# Nanobody variants against an ADP-ribosyl-(dinitrogen reductase) hydrolase

Let us begin with the surface that the nanobody covered: one face of a helix, the strands beside it and a loop carrying an aspartate. It belonged to our target, ADP-ribosyl-(dinitrogen reductase) hydrolase from Pseudomonadota. Every structure and binding effect here was computed rather than measured.

The target sequence: MALVISTKIMAKLKDKHCVTKTEVLQCFSNINGEFLIDSREEHQTDPPSQWFIAETDQGRKLKVVFVFKDGDFFLKTAYPANSTEISIYKNKAQ

The starting nanobody, of 121 residues: EVQLVESGGGVVQPGGSLRLSCAASGFTLASYNDYWYRQAAGIERELIASISRGGLMIYVDSVKGRFTISRDNSENTMYLQMNSLRAEDTGLYYCAAHDWNARTGETTAYWGQGTLVTVSS

This is the structural model for those sequences.
Amino acid sequence: MALVISTKIMAKLKDKHCVTKTEVLQCFSNINGEFLIDSREEHQTDPPSQWFIAETDQGRKLKVVFVFKDGDFFLKTAYPANSTEISIYKNKAQ
Amino acid sequence: EVQLVESGGGVVQPGGSLRLSCAASGFTLASYNDYWYRQAAGIERELIASISRGGLMIYVDSVKGRFTISRDNSENTMYLQMNSLRAEDTGLYYCAAHDWNARTGETTAYWGQGTLVTVSS
């Protein structure tokens, strides 16, 4: 499986969220739970967007949003998770 | 004493193959998230492949389909099989093992010293 990040998404991660590709890969390595369907975006994508929350290897908690297509993860966004998102993920996916 | 030692680097023609090894001692590699990084001259070190403690393997898109990460827990060794090598794959290849302890907030990171891969005609 590959992590695919477009030039546009990479720029958003750097400029808007201060998140690196390395941090996103580490979150995939540190996942402790399931992927959840992002119902807010379900009708806008086929396949639907999925998300999870995990920590980088430095303990930074990120929400990671992706589409799984053709055996690969296509990143849509990643950013520091807020407490509400962390609680939802813990309740529904852990 | 904790140690990671890479081996298997060398000079190879474009289209060739190499297999890198990362042997761990002093800790159990499978209990960590394990990574391959590479660094070309004048470029910052980049993560290219990972195998998590749960066995999830992820690659950057530039190496997917050409490189395969694996871990042999009985030998406490991680591997990177590199096929269809290109000139842009030239660089120092490092292995790393990371563990994040959410209870203590401590990060453990072990690094090898690197093995040189040169792809040239």

Residues are numbered sequentially along each chain. In the starting model, the binder's CDR1 lay against target Gln26, Ser29 and Asn30 on the helix and reached Asp57 in the loop. CDR2 met the helix and paired with the target's first strand, framework residues leaned on the helix too, and CDR3 covered the target from Glu55 to Gly59. Each mutant was made from the best design so far, which I will call the baseline, and compared with it.

1. The first mutant was Y35H/T107H. Binder Tyr35, in CDR1, had rested on target Gln26, Ser29 and Asp57 and hydrogen-bonded to the aspartate, while Thr107, in CDR3, had bonded to that aspartate's backbone. According to the prediction, this mutant bound worse than the baseline. It could not be placed reliably on the target, and with two partners of Asp57 changed together, neither could be singled out.

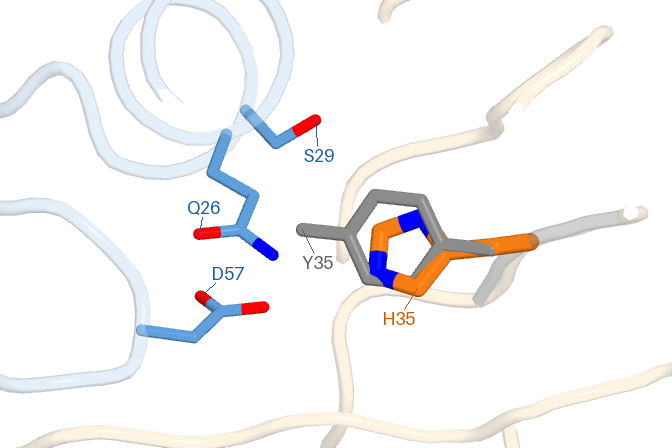
Y35H laid onto the baseline pose near target Gln26, Ser29 and Asp57, with the old side chain gray, the new one orange and the target blue. Each close-up shows one of several predicted models, with close polar atoms joined by dashes; the text follows the consensus of the predictions, so the two can differ.

2. N33Q lengthened a CDR1 side chain that had touched target Ser29 and hydrogen-bonded to Asn30. The computed effect on binding was a reduction. The mutant's position was uncertain, but since glutamine keeps the amide and adds only a methylene, the shorter reach of asparagine may have suited this part of the helix.

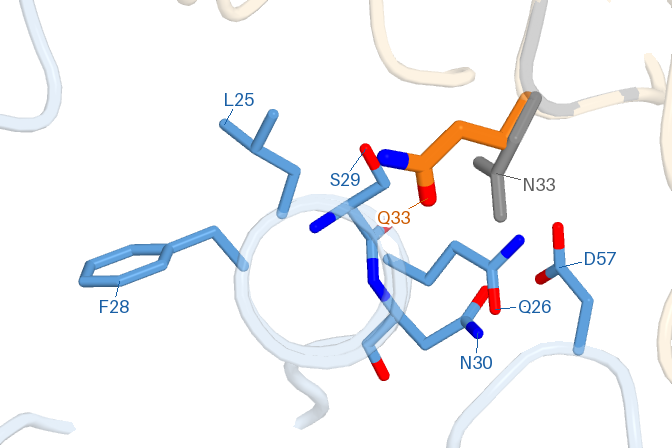
N33Q laid onto the baseline pose, with target residues including Ser29 and Asn30.

3. Y35Q replaced the binder ring that had spanned target Gln26, Ser29 and Asp57. Predicted binding was worse than the baseline's, and no dependable pose emerged. Glutamine can still donate a hydrogen bond, so polarity alone was probably not enough without the size and rigidity of tyrosine.

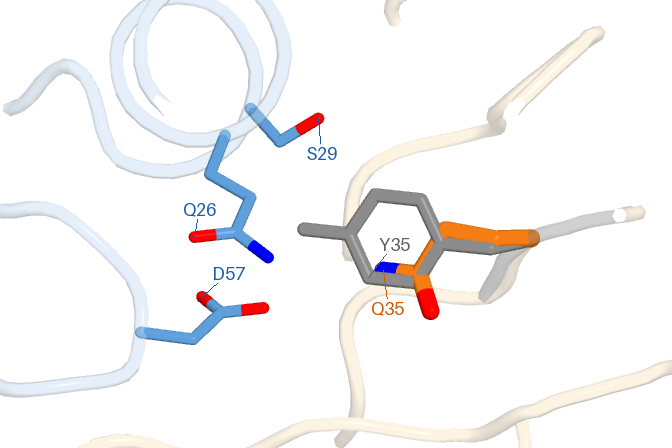
Y35Q laid onto the baseline pose beside target Gln26, Ser29 and Asp57.

4. Y35F kept that ring and removed only the hydroxyl, the group able to bond to target Asp57. The binder's modelled hold on the target was weaker. Again the new contacts were uncertain, but taken together, the replacements at this position suggested that both ring and hydroxyl mattered.

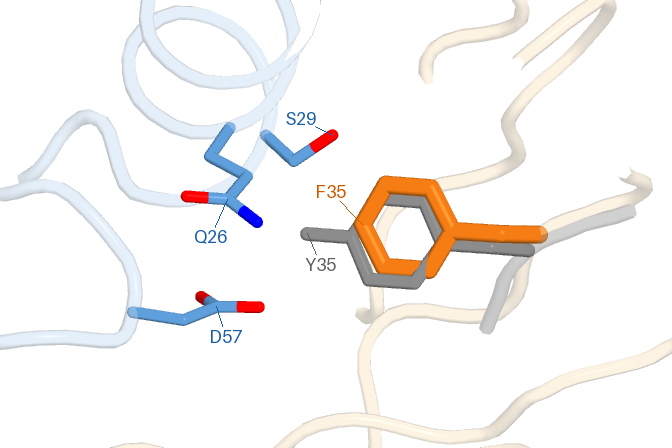
Y35F with target Gln26, Ser29 and Asp57.

5. W100R took us to CDR3, where the tryptophan had lain against target Glu55 and Gly59. The replacement greatly enhanced predicted affinity, and this mutant became the baseline. Arg100 stayed against Glu55 and formed a salt bridge with it, so charge pairing was the likely reason. Elsewhere, binder Tyr37 gained a hydrogen bond to target Gln26, while binder Tyr35 left Gln26 and binder Thr107 lost its bond to the target backbone.

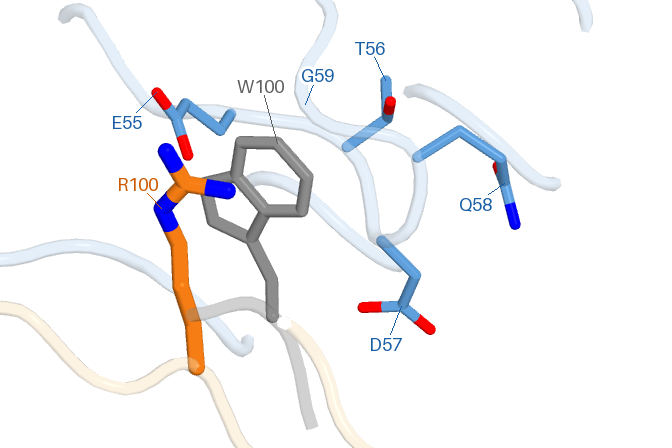
W100R beside the target stretch from Glu55 to Gly59.

6. H98R changed a CDR3 histidine that had sat against target Asp57, hydrogen-bonding to both its side chain and its backbone. The prediction flagged a large loss of affinity. Arg98 did form a salt bridge with Asp57, but binder Tyr35 lost its packing and hydrogen bond there, and binder Tyr37 lost its bond to target Gln26. The long arginine apparently cost its neighbours more than it supplied.

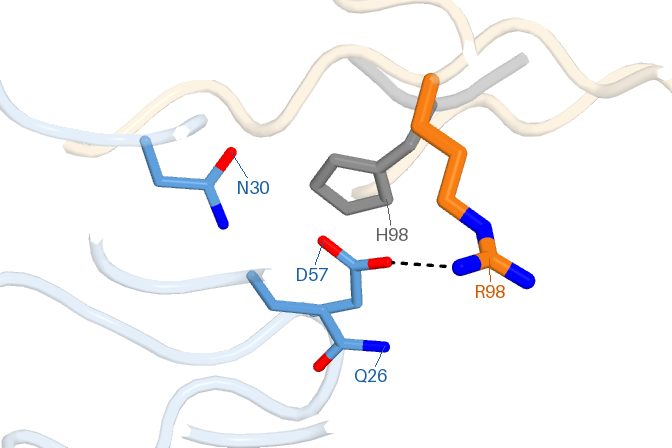
H98R with target Gln26, Asn30 and Asp57.

7. I58W/R100N altered two sites. Ile58, in CDR2, had nestled against target Leu25, Phe28 and Phe73, and binder Arg100 had paired with target Glu55. The mutant was predicted to bind far worse than the baseline, and its pose was unresolved. Tryptophan may have been too bulky for the hydrophobic patch, and asparagine cannot form a salt bridge, but the two effects could not be separated.

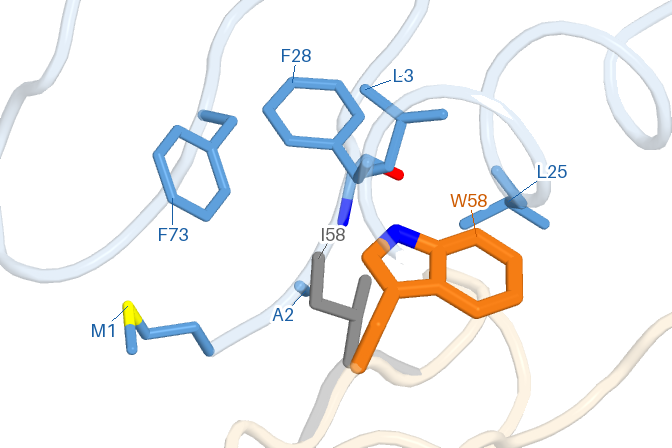
I58W laid onto the baseline pose, with target residues including Leu25, Phe28 and Phe73.

8. H98R/R100N moved the arginine along CDR3, changing the histidine on target Asp57 and the partner of target Glu55. Judged against the baseline, the computed effect was a large reduction in binding. There was no trustworthy pose to inspect. H98R alone had already fared very poorly, so this told us little about asparagine at position 100.

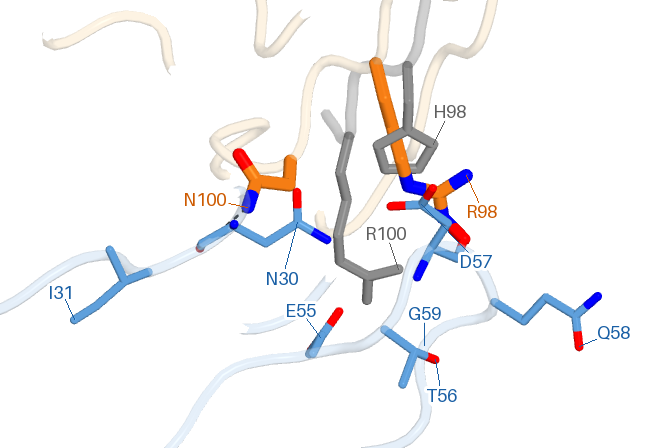
H98R and R100N, with target residues including Asn30, Glu55 and Asp57.

9. A109T changed a CDR3 residue that had made no lasting contact with the target. Predicted binding was better than the baseline's, and the replacement was carried forward. Thr109 made no lasting contact either, and binder His98 lost a hydrogen bond to target Asp57, so the contacts did not explain the gain. An effect on the shape of the loop was one possibility.

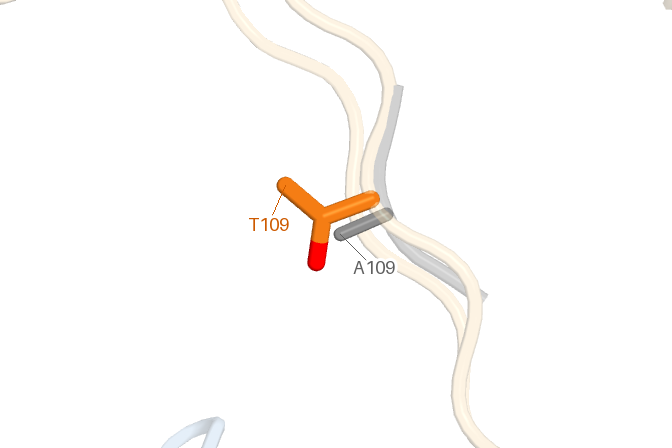
A109T, with no target residue close enough to be drawn.

10. L56I/R100F changed a CDR2 leucine that had touched target Met1, together with the arginine paired with target Glu55. The binder's computed hold was weaker. Ile56 only grazed Met1, Phe100 found no steady partner, and binder Ser52 left target Ser29, although new contacts formed with target Thr22 and Leu3. The missing salt bridge was a plausible cause, but the isoleucine may have contributed.

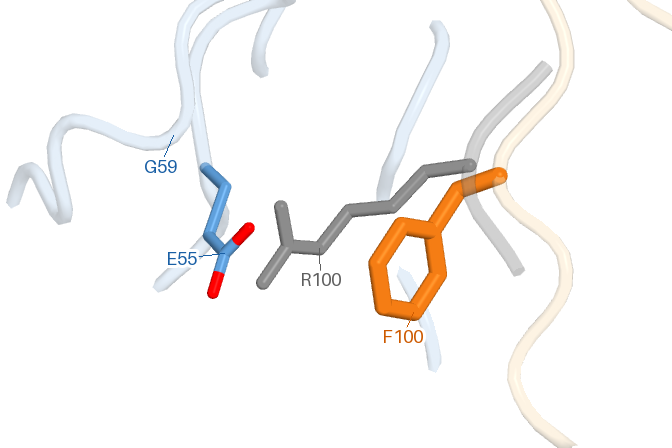
R100F with target Glu55 and Gly59.

11. M57I/T107P replaced two peripheral residues: Met57, in CDR2, had only brushed target Met1, and Thr107, in CDR3, had by now only brushed target Asp57. The pair enhanced predicted affinity and joined the baseline. Both new side chains remained peripheral. However, binder Tyr37 and Leu47 gained contacts with target Thr22 and binder Ile58 reached target Ala2, while binder Ser50 lost a hydrogen bond to target Ser29. Less flexible residues may have settled the loops, though neither replacement could be credited alone.

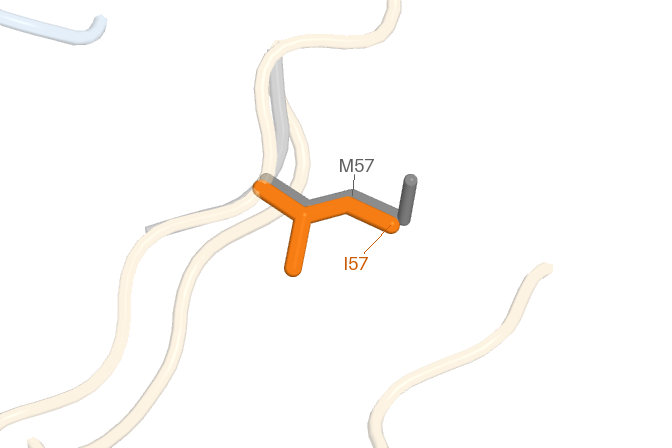
M57I, with no target residue near enough to be shown.

12. I58L/H98R changed the binder isoleucine lying on target Ala2, Leu3, Leu25, Phe28 and Phe73, and the histidine on target Asp57. The calculation pointed to a large loss of affinity. Leu58 kept all those partners and added target Met1. Arg98 again formed its salt bridge while binder Tyr35 lost its packing on Asp57, and the recently gained contacts with target Thr22 disappeared. Given mutant 6, arginine was the likelier cause.

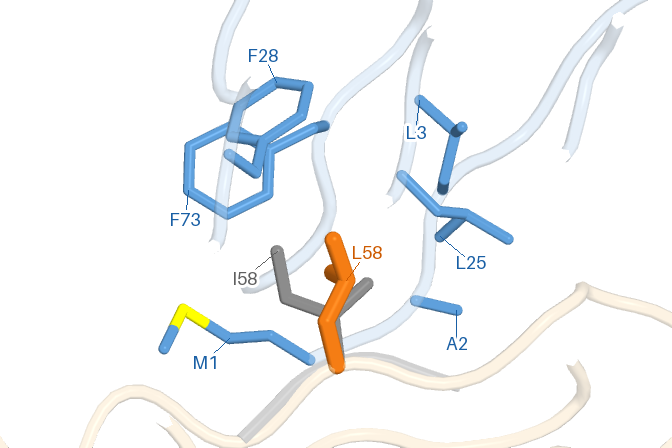
I58L among target Met1, Ala2, Leu3, Leu25, Phe28 and Phe73.

13. P107A removed the CDR3 proline that had skimmed target Asp57. According to the prediction, the mutant bound about as well as the baseline, which kept its proline. Alanine made the same faint contact, suggesting that the proline ring itself was not essential.

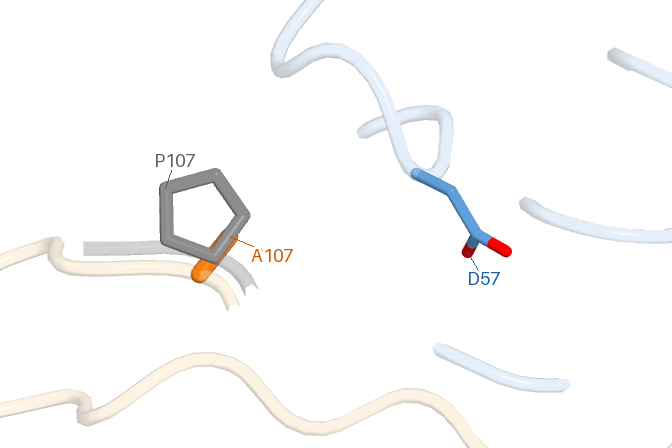
P107A beside target Asp57.

14. S50H enlarged a CDR2 residue that had scarcely reached target Ser29. The computed effect on binding was roughly neutral, so serine stayed. His50 pressed against target Leu25, Phe28 and Ser29 and hydrogen-bonded to the Leu25 backbone, and binder Tyr35 gained a bond to Ser29. The cost of burying a polar ring may have offset these added contacts.

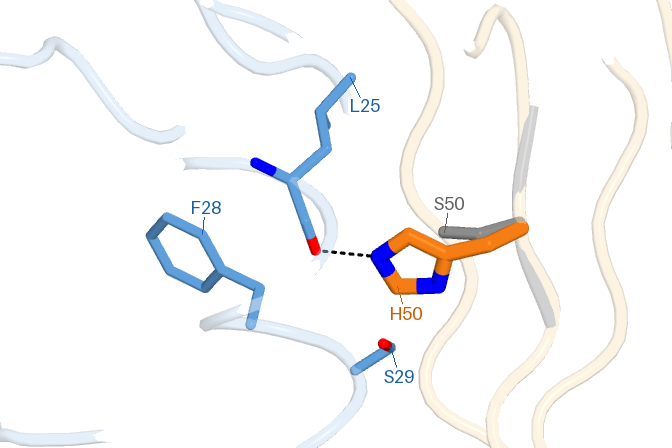
S50H with target Leu25, Phe28 and Ser29.

15. Y59A trimmed a CDR2 residue whose backbone had hydrogen-bonded to the backbones of target Met1 and Leu3. Predicted binding was on par with the baseline's, and the replacement was not kept. Ala59 made the same bonds, and binder Asp61 gained contact with target Val4. Strands pair through their main chains, which probably explains why the ring was dispensable.

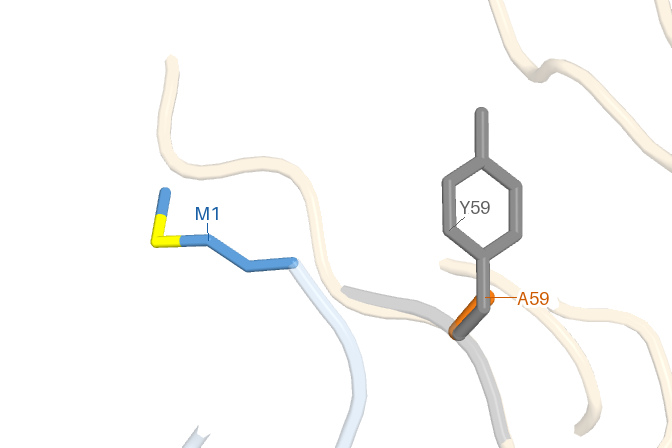
Y59A beside target Met1.

16. H98R was then made alone on the current baseline, where the histidine had simply rested against target Asp57. The binder's predicted hold was far weaker. No reliable pose came out, but the result agreed with mutant 6, and the replacements adopted since then had evidently not made arginine acceptable here.

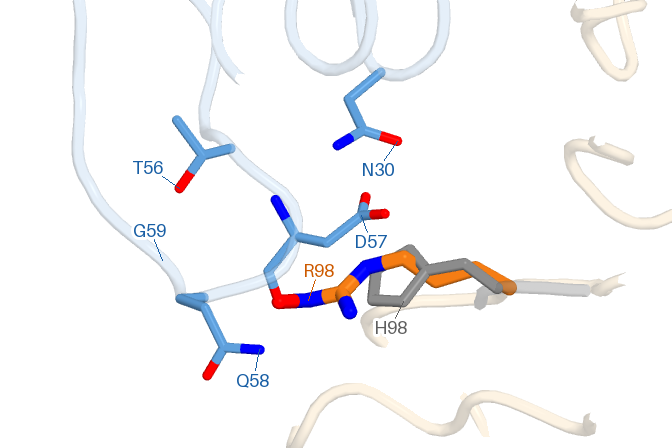
H98R with target Asn30 and the stretch from Thr56 to Gly59.

17. I57Y put an aromatic ring at the CDR2 position that had lightly touched target Met1. The replacement was about neutral for predicted affinity, and the baseline stood. Tyr57 also only grazed Met1, while contacts elsewhere were traded, with binder Ser50 gaining a bond to target Ser29 as binder Tyr35 lost its packing there. The position seemed peripheral enough to accommodate a larger side chain.

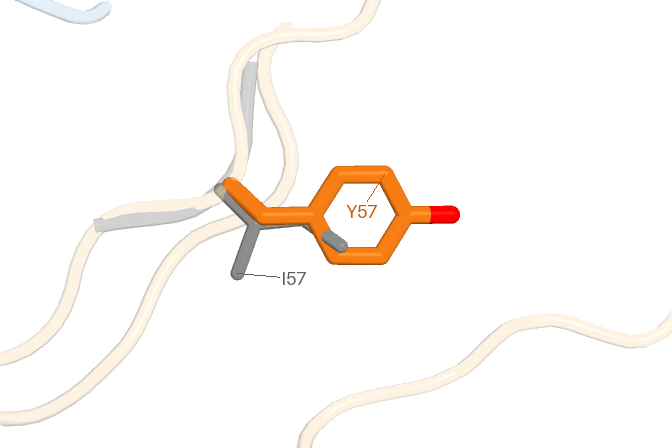
I57Y, with no target residue within drawing distance.

18. H98I exchanged the binder histidine on target Asp57 for a branched, nonpolar residue. The prediction flagged a large drop in affinity. Ile98 still touched Asp57, and binder Arg100 now leaned on it too, but binder Tyr35 lost its packing there and binder Leu47 lost its bond to target Thr22. Since arginine and isoleucine both disturbed Tyr35, the flat, polar histidine probably shared the aspartate with it more easily.

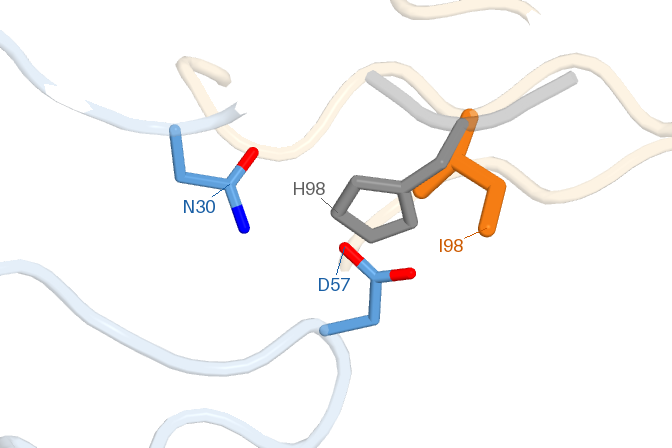
H98I with target Asn30 and Asp57.

19. N33G removed the CDR1 side chain that had lain on target Ser29 and hydrogen-bonded to its backbone and to Asn30. The mutant was predicted to bind much like the baseline, which was retained. Gly33 hardly met Ser29, and some contacts with target Thr22 and Ala2 were lost, while binder Glu46 gained a salt bridge with target Lys21 that may have compensated. Removing this side chain seemed easier than lengthening it, although glutamine had been tried on an earlier baseline.

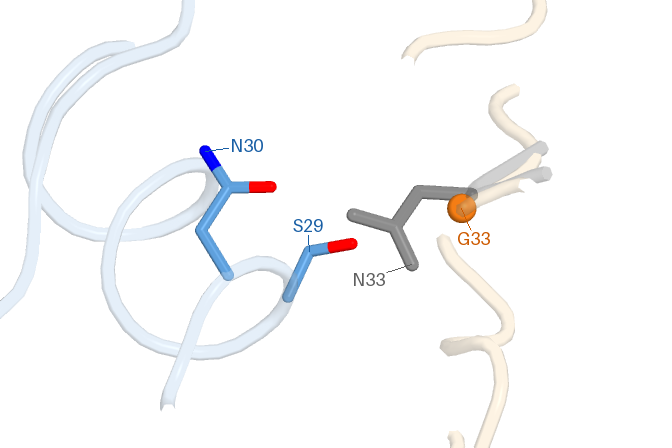
N33G with target Ser29 and Asn30.

The best design overall was therefore mutant 11, carrying M57I/W100R/T107P/A109T, and it was predicted to bind far better than the starting nanobody.

Its sequence: EVQLVESGGGVVQPGGSLRLSCAASGFTLASYNDYWYRQAAGIERELIASISRGGLIIYVDSVKGRFTISRDNSENTMYLQMNSLRAEDTGLYYCAAHDRNARTGEPTTYWGQGTLVTVSS

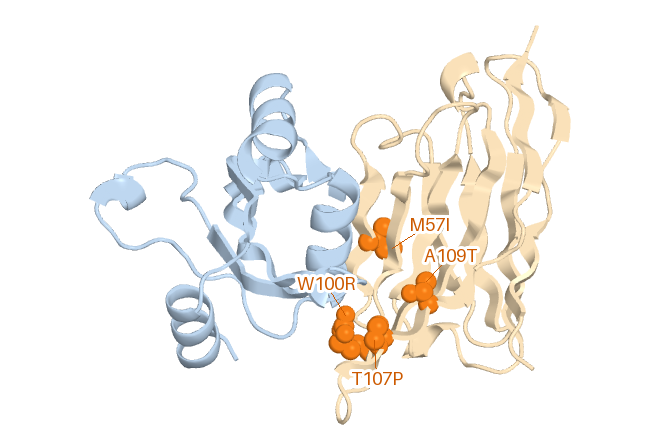
The whole final complex, with the target pale blue, the binder pale orange and the side chains that differ from the start as orange spheres.

So what did this target want from a binder? At its acidic stretch, the predictions favored arginine at binder position 100, paired with target Glu55, and tyrosine at 35 with histidine at 98, sharing target Asp57. On the hydrophobic side, the favored design set binder Ile58 against target Leu25, Phe28 and Phe73, with binder Leu47 and Leu56 nearby, although none of the three was varied alone. Binder Tyr37 bonded to target Gln26, binder Lys64 paired with target Asp72, and binder position 59 needed only its backbone to join the target's first strand. Away from the main contacts, the predictions favored threonine at 109 and the pair Ile57 and Pro107, each of which tolerated an alternative.

The predictions argued against replacing binder Tyr35, lengthening Asn33 to glutamine, or putting arginine or isoleucine at 98, and every combination that gave up Arg100 fared worse. Above all, they favored a new salt bridge or extra packing only where it left the binder's tyrosine and histidine in place on target Asp57, and even then more contact did not always mean better predicted binding.